Researcher: The target is thioredoxin: MSDLVIEANSDNFGKIIEQGISLVDFWAPWCGPCKMQVPILEELAAETRDEARILKVNVDEAEDVAMKYGIQAIPTLILFKDGREVRRFVGVQSGESLANAITAQS

The starting binder is: MIKALDVKATKLEDGKYTHAFLFQDEDDGGRLFGAFIAWPNDFAKELYENYTKEEIIAIGLERYNEIINNQ

The predicted pose of the binder on its target:
């Protein structure tokens, strides 16, 4: 069991993404497609632990963060570098696509 | 090119209506992927109650393309 995917919320989100590369999964517990993304992120977090941090944000619990980034569909994944959004993915994404995007920012 | 293949509409206990879509990315080997698209609940209810599956699929595809093109 991997605990490498970081649970982020309104209180800690900004600090975590402030420096380095962070991939953030915006999800909700009632979202079926979001559940398909979970095992992909767990593998990705293990593969990229020295390159990037992988986060998940529950949009029901962090509505202010979801609103700030204009989340209109879930899952939505946003790649940050040094606190700045550099890429956005809407809908379930393959690990290959996400890994390639992380490496491109390294 | 993205195609929309299916939708599952659900009425939740609190009166929220949700629509989960199955899309296909033809430019990524035909990979299937899912997304929930959010609408104001009065419109989501209208879709649930008064639209055919095929109509909802078309509406969802249009919205998905709007979302990705506004990034």

Modeller: All structures and binding effects here come from computed predictions of the complex, not from measurements.

Researcher: Should I prioritize D28L when choosing which binders to make?

Modeller: No, deprioritize it; predicted binding falls sharply. The binder's Asp28 sits in a loop and only grazes target Ser97. With leucine, the binder has no reliably predicted placement, and so faint an original contact doesn't explain the drop.

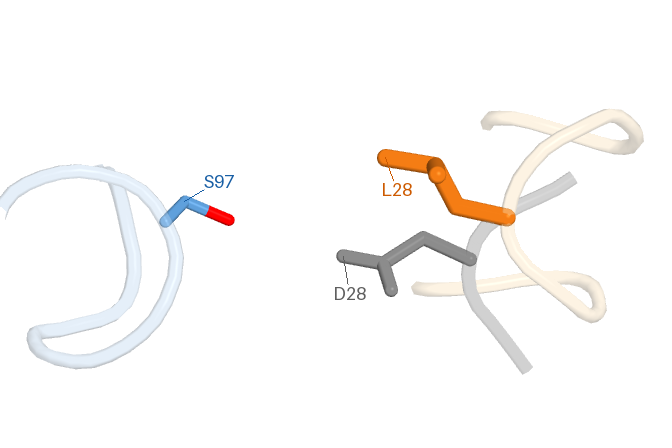
D28L is shown near target Ser97, with the old side chain gray, the new one orange and the target blue. These views use one predicted model apiece and draw its polar contacts as dashes; the text counts only contacts that most of the models share.

Researcher: I'm tempted to drop R31L from the panel. Would that mean missing a better binder?

Modeller: No, drop it; modelled binding declines from the start. Arg31, on the binder's third strand, hydrogen-bonds to the backbone of target Val92. A leucine side chain cannot do that, which may explain the loss, though this variant's position on the target is uncertain.

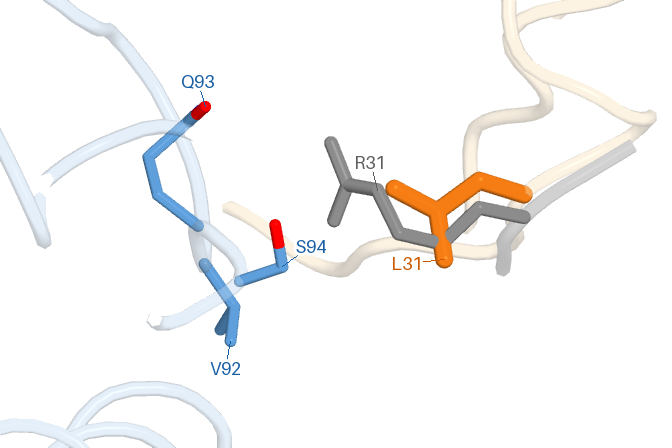
R31L is shown with target Val92, Gln93 and Ser94.

Researcher: Does binding get worse or better with A20M?

Modeller: Worse, the predictions say. Ala20, on the binder's second strand, rests against target Pro33. Methionine gives no trustworthy arrangement of the complex, so the cause is unclear. The starting binder remains the current lead.

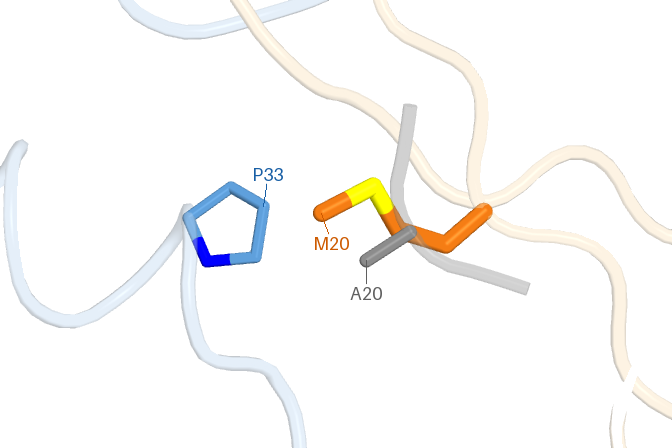
A20M is shown with target Pro33.

Researcher: Give me a call on A20E: keep, cut, or indifferent?

Modeller: Keep; predicted binding improves, and this becomes the current lead. Glutamate lies against target Pro33 just as alanine does, so the contacts don't account for the gain. It does suggest that length alone is not methionine's problem.

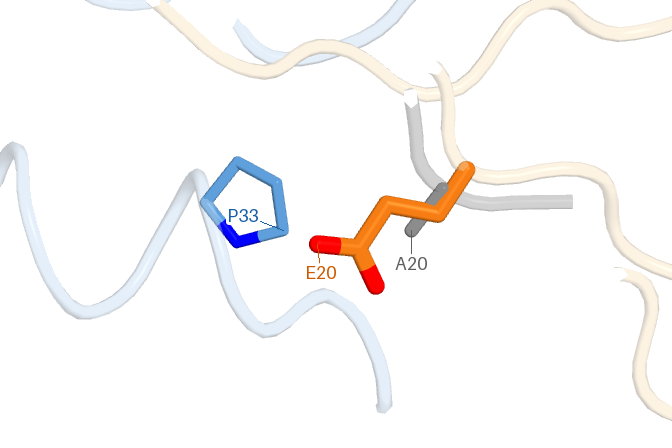
A20E is shown with target Pro33.

Researcher: Should F33L be a priority?

Modeller: No; computed binding falls far below the current lead. Phe33, on the binder's third strand, covers target Gly91 and Val92, whereas leucine only skims them and neighbouring Val90. Glycine leaves its backbone exposed, and a broad, flat ring probably fits that surface better than a branched side chain.

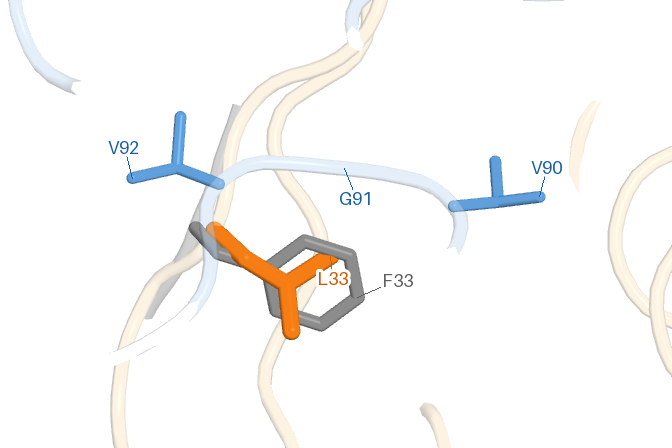
F33L is shown with target Val90, Gly91 and Val92.

Researcher: Would I miss a better binder by dropping G34N?

Modeller: No, drop it; predicted binding declines steeply. Gly34, on the binder's third strand, forms a backbone hydrogen bond with target Val92. Asparagine retains it and touches target Pro33, but binder Tyr64 loses its bond to the backbone of target Val90. A side chain here may shift how the binder sits.

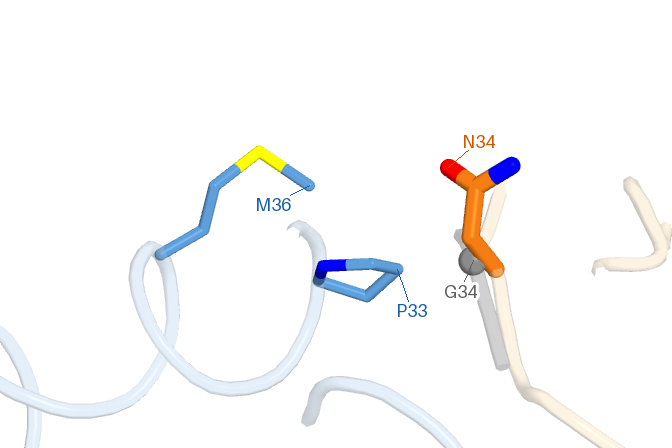
G34N is shown with target Pro33 and Met36.

Researcher: Is binding worse or better with K16R?

Modeller: Better, as modelled, so it joins A20E in the current lead. Lys16, on the binder's second strand, leans on target Trp30; arginine instead forms a salt bridge with target Asp60. Both are positive, so arginine's longer reach and forked tip probably make the difference.

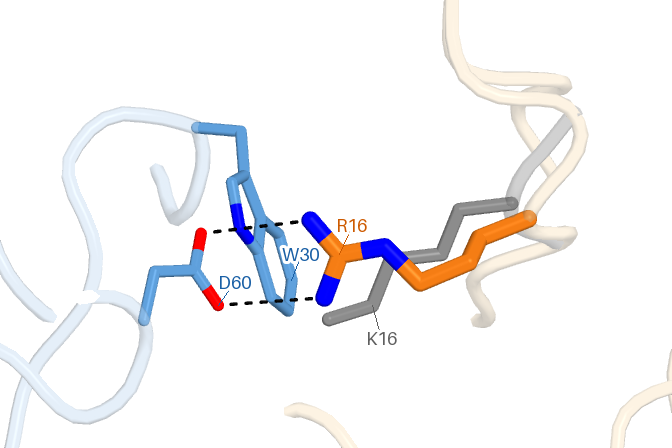
K16R is shown with target Trp30 and Asp60.

Researcher: Your call on F36A: keep, cut, or indifferent?

Modeller: Keep; predicted binding improves greatly. Phe36, on the binder's third strand, contacts target Trp30, Cys31 and Pro33. Alanine retains the Trp30 contact and the backbone hydrogen bond to target Ile74, while binder Glu20 gains a bond to the backbone of target Gly32. Removing the rigid ring may let the surfaces settle together. The current lead is now A20E+K16R+F36A.

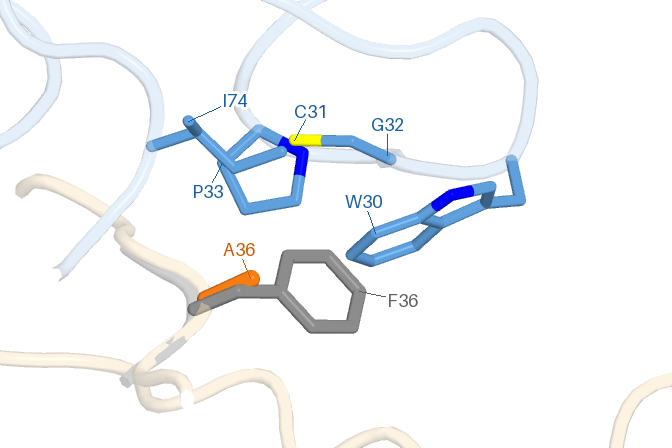
F36A is shown with target Trp30, Cys31, Gly32, Pro33 and Ile74.

Researcher: Should I prioritize making A35E?

Modeller: No; expected binding falls. Ala35, on the binder's third strand, only brushes the target. Glutamate presses against target Ala73, Ile74, Pro75, Val90 and Gly91, and hydrogen-bonds to the Gly91 backbone. Stripping water from a charge in such nonpolar surroundings probably costs more than those contacts return.

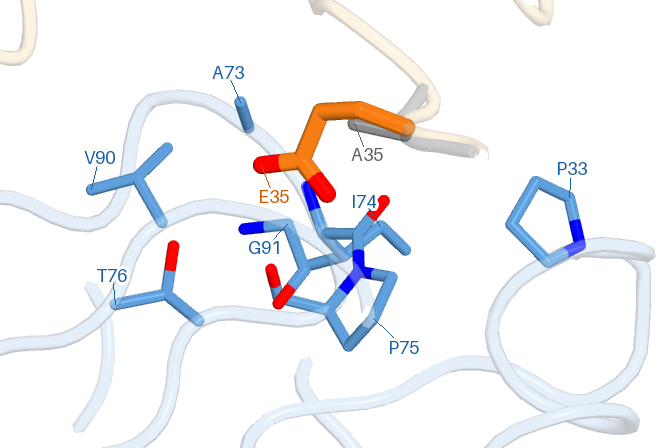
A35E is shown with target Ala73, Ile74, Pro75, Val90 and Gly91.

Researcher: I'm tempted to leave out E20R. Would I lose a better binder?

Modeller: No, leave it out; modelled binding declines. Arginine still meets target Pro33, but the bond from binder Glu20 to the backbone of target Gly32 disappears. Glutamate can accept a hydrogen bond from a backbone amide, whereas arginine's side chain is a donor, which plausibly matters here.

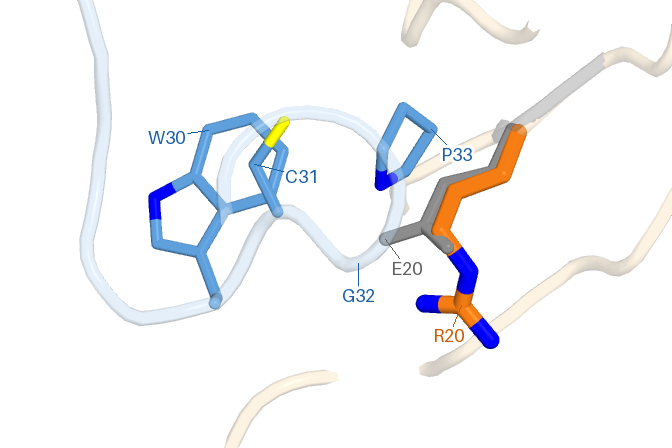
E20R is shown with target Trp30, Cys31, Gly32 and Pro33.

Researcher: Can you tell me whether I37K makes binding worse or better?

Modeller: Much worse, by prediction. Ile37, on the binder's third strand, hardly reaches target Gln72 and Ala73. Lysine contacts both and bonds to the Gln72 backbone, but binder Ala38 loses its own backbone bond there. Binder Glu20 also releases target Gly32, and binder Ala36 trades target Trp30 for Cys31. The new contact seems to pull the strand out of alignment.

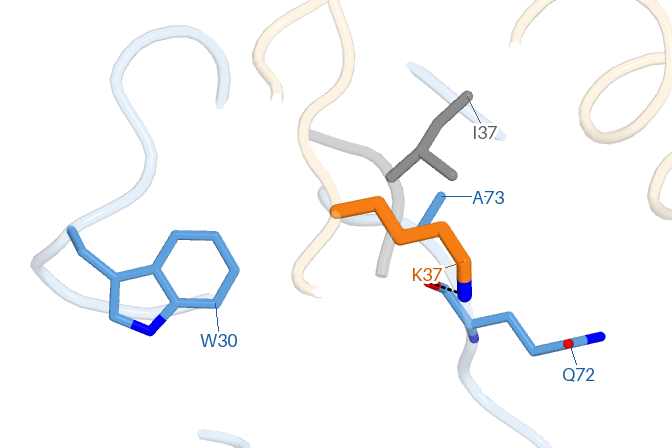
I37K is shown with target Trp30, Gln72 and Ala73.

Researcher: This round is A36L: keep, cut, or indifferent?

Modeller: Indifferent; computed binding is about level, so alanine stays. Leucine keeps the contact with target Trp30 and the backbone bond to target Ile74, and adds packing against Cys31 and Ile74. Binder Arg16 also reaches Trp30. The site apparently accepts a medium aliphatic side chain without rewarding it, so phenylalanine's trouble may be its ring.

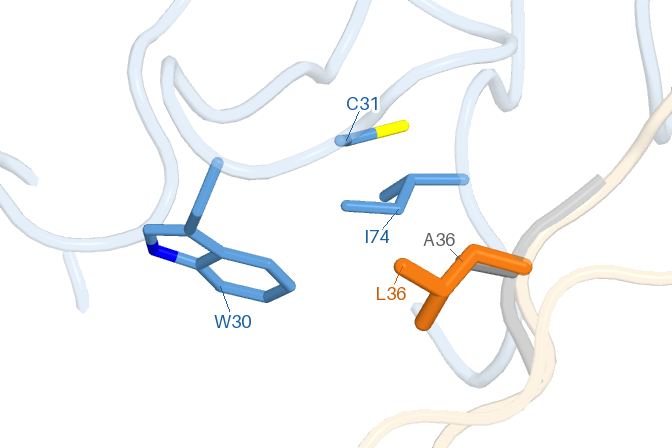
A36L is shown with target Trp30, Cys31 and Ile74.

Researcher: Does I68M deserve priority?

Modeller: Not particularly; predicted binding is essentially unchanged, and Ile68 stays. Either side chain, on the binder's second helix, touches target Val90. With methionine, binder Tyr64 loses its hydrogen bond to Val90 and binder Ile67 its contact there, so this patch seems to tolerate some rearrangement.

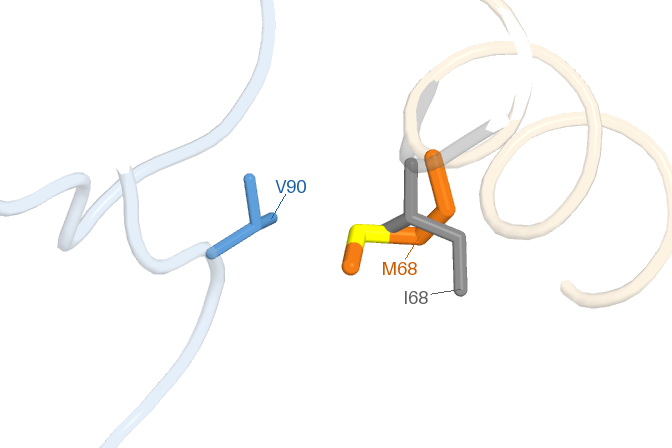
I68M is shown with target Val90.

Researcher: If I drop Q71R, am I missing a better binder?

Modeller: No, it is predicted to bind about the same, so the current lead stands. Gln71, at the binder's tail, rests against target Arg88, while the replacement finds no lasting partner. Like charges may keep the arginines apart, but the original contact appears to contribute little.

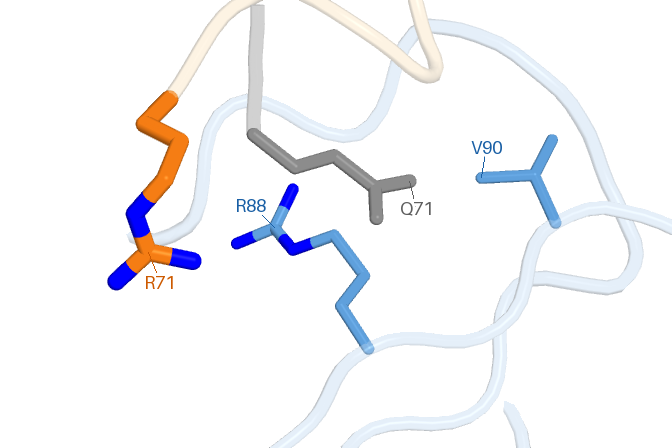
Q71R is shown with target Arg88 and Val90.

Researcher: Does A38V bind worse or better?

Modeller: Most likely neither, going by the predictions, and Ala38 stays. This residue on the binder's third strand pairs its backbone with that of target Gln72. Valine preserves the pairing and adds packing against Gln72, but binder Arg63 loses its hydrogen bond to that residue. The effects may cancel.

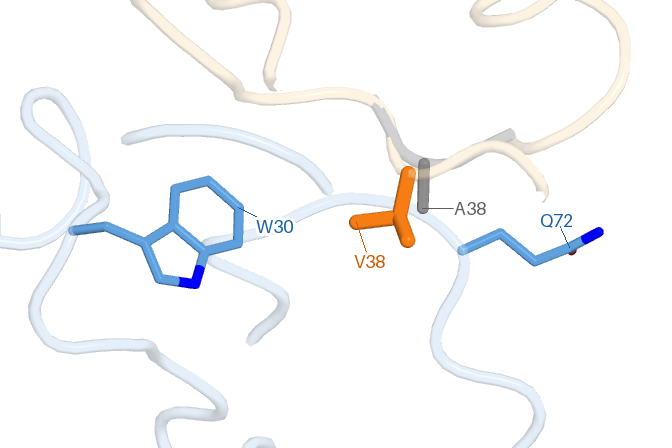
A38V is shown with target Trp30 and Gln72.

Researcher: Give me a call on G34F: keep, cut, or indifferent?

Modeller: Cut; modelled binding worsens. Phenylalanine keeps glycine's backbone bond to target Val92 and reaches target Pro33 and Met36. However, binder Arg31 and Tyr64 lose their bonds to target Val92 and Val90, respectively, and binder Phe33 slips off Val92. The ring may wedge those neighbours away.

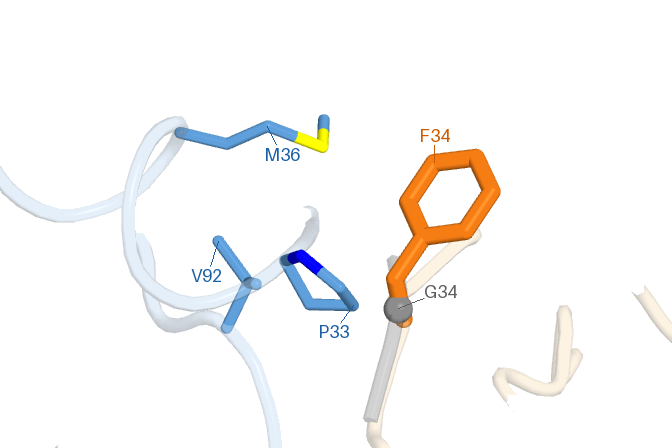
G34F is shown with target Pro33, Met36 and Val92.

Researcher: Should I prioritize G34Y?

Modeller: No; predicted binding falls below the current lead. Tyrosine likewise keeps the backbone bond and touches target Pro33 and Met36. Binder Arg31 loses its bond to target Val92, and binder Phe33 leaves both Gly91 and Val92. Asparagine, phenylalanine and tyrosine all disturb other contacts, suggesting that this position has little room.

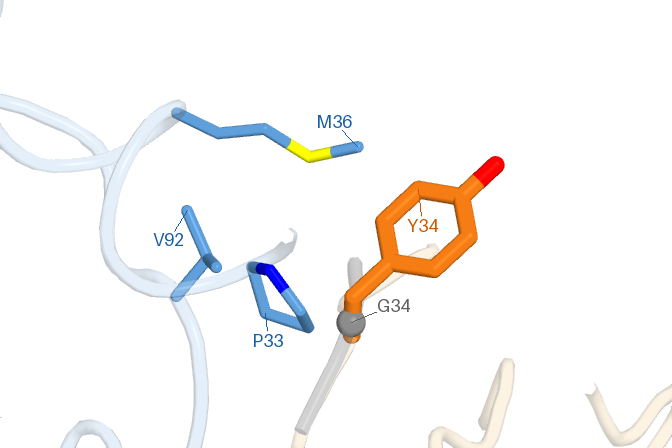
G34Y is shown with target Pro33, Met36 and Val92.

Researcher: Would dropping R63K from the panel cost me a better binder?

Modeller: No, expected binding is about the same, so Arg63 stays. From the binder's second helix, either arginine or lysine hydrogen-bonds to target Gln72, so both long donors appear to serve.

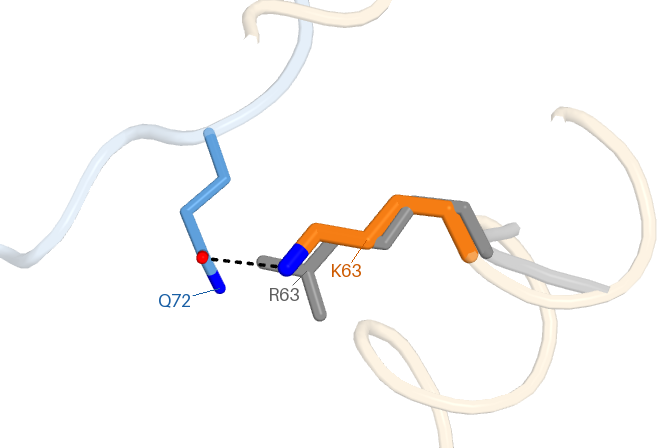
R63K is shown with target Gln72.

Researcher: Which design ranks highest overall?

Modeller: A20E+K16R+F36A, which is predicted to bind far better than the start. Its sequence is: MIKALDVKATKLEDGRYTHEFLFQDEDDGGRLFGAAIAWPNDFAKELYENYTKEEIIAIGLERYNEIINNQ

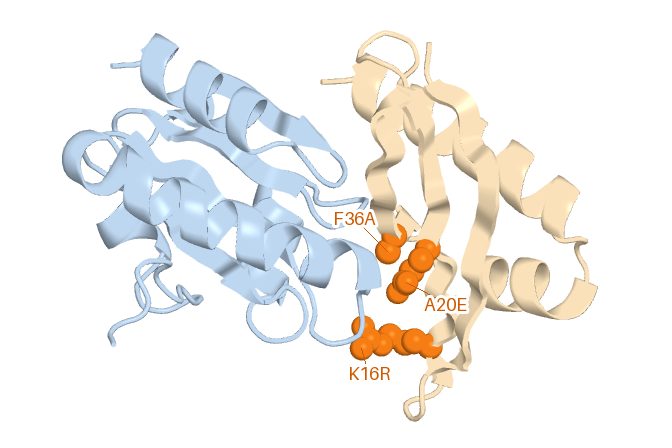
The whole final complex is shown with the target pale blue, the binder pale orange and the side chains that differ from the start as orange spheres.

Researcher: What does this target want from a binder?

Modeller: The predictions favor a strand whose backbone at binder positions 34, 36 and 38 pairs with target Val92, Ile74 and Gln72. Along it, they prefer glycine at 34, alanine or leucine over phenylalanine at 36, and either alanine or valine at 38. Binder Phe33 supplies a flat ring over target Gly91 and Val92, with binder Arg31 donating a hydrogen bond alongside.

On the adjacent strand, they favor arginine at 16 to reach target Asp60 and glutamate at 20 to meet the backbone of target Gly32. The binder's second helix offers nonpolar side chains to target Val90 and a donor to target Gln72, and tolerates the conservative replacements at 63 and 68.

They argue against leucine at binder positions 28, 31 or 33, methionine or arginine at 20, added bulk at 34, glutamate at 35 and lysine at 37. Extra contacts alone do not bring better predicted binding, especially where they seem to bury a charge or unseat the paired strand.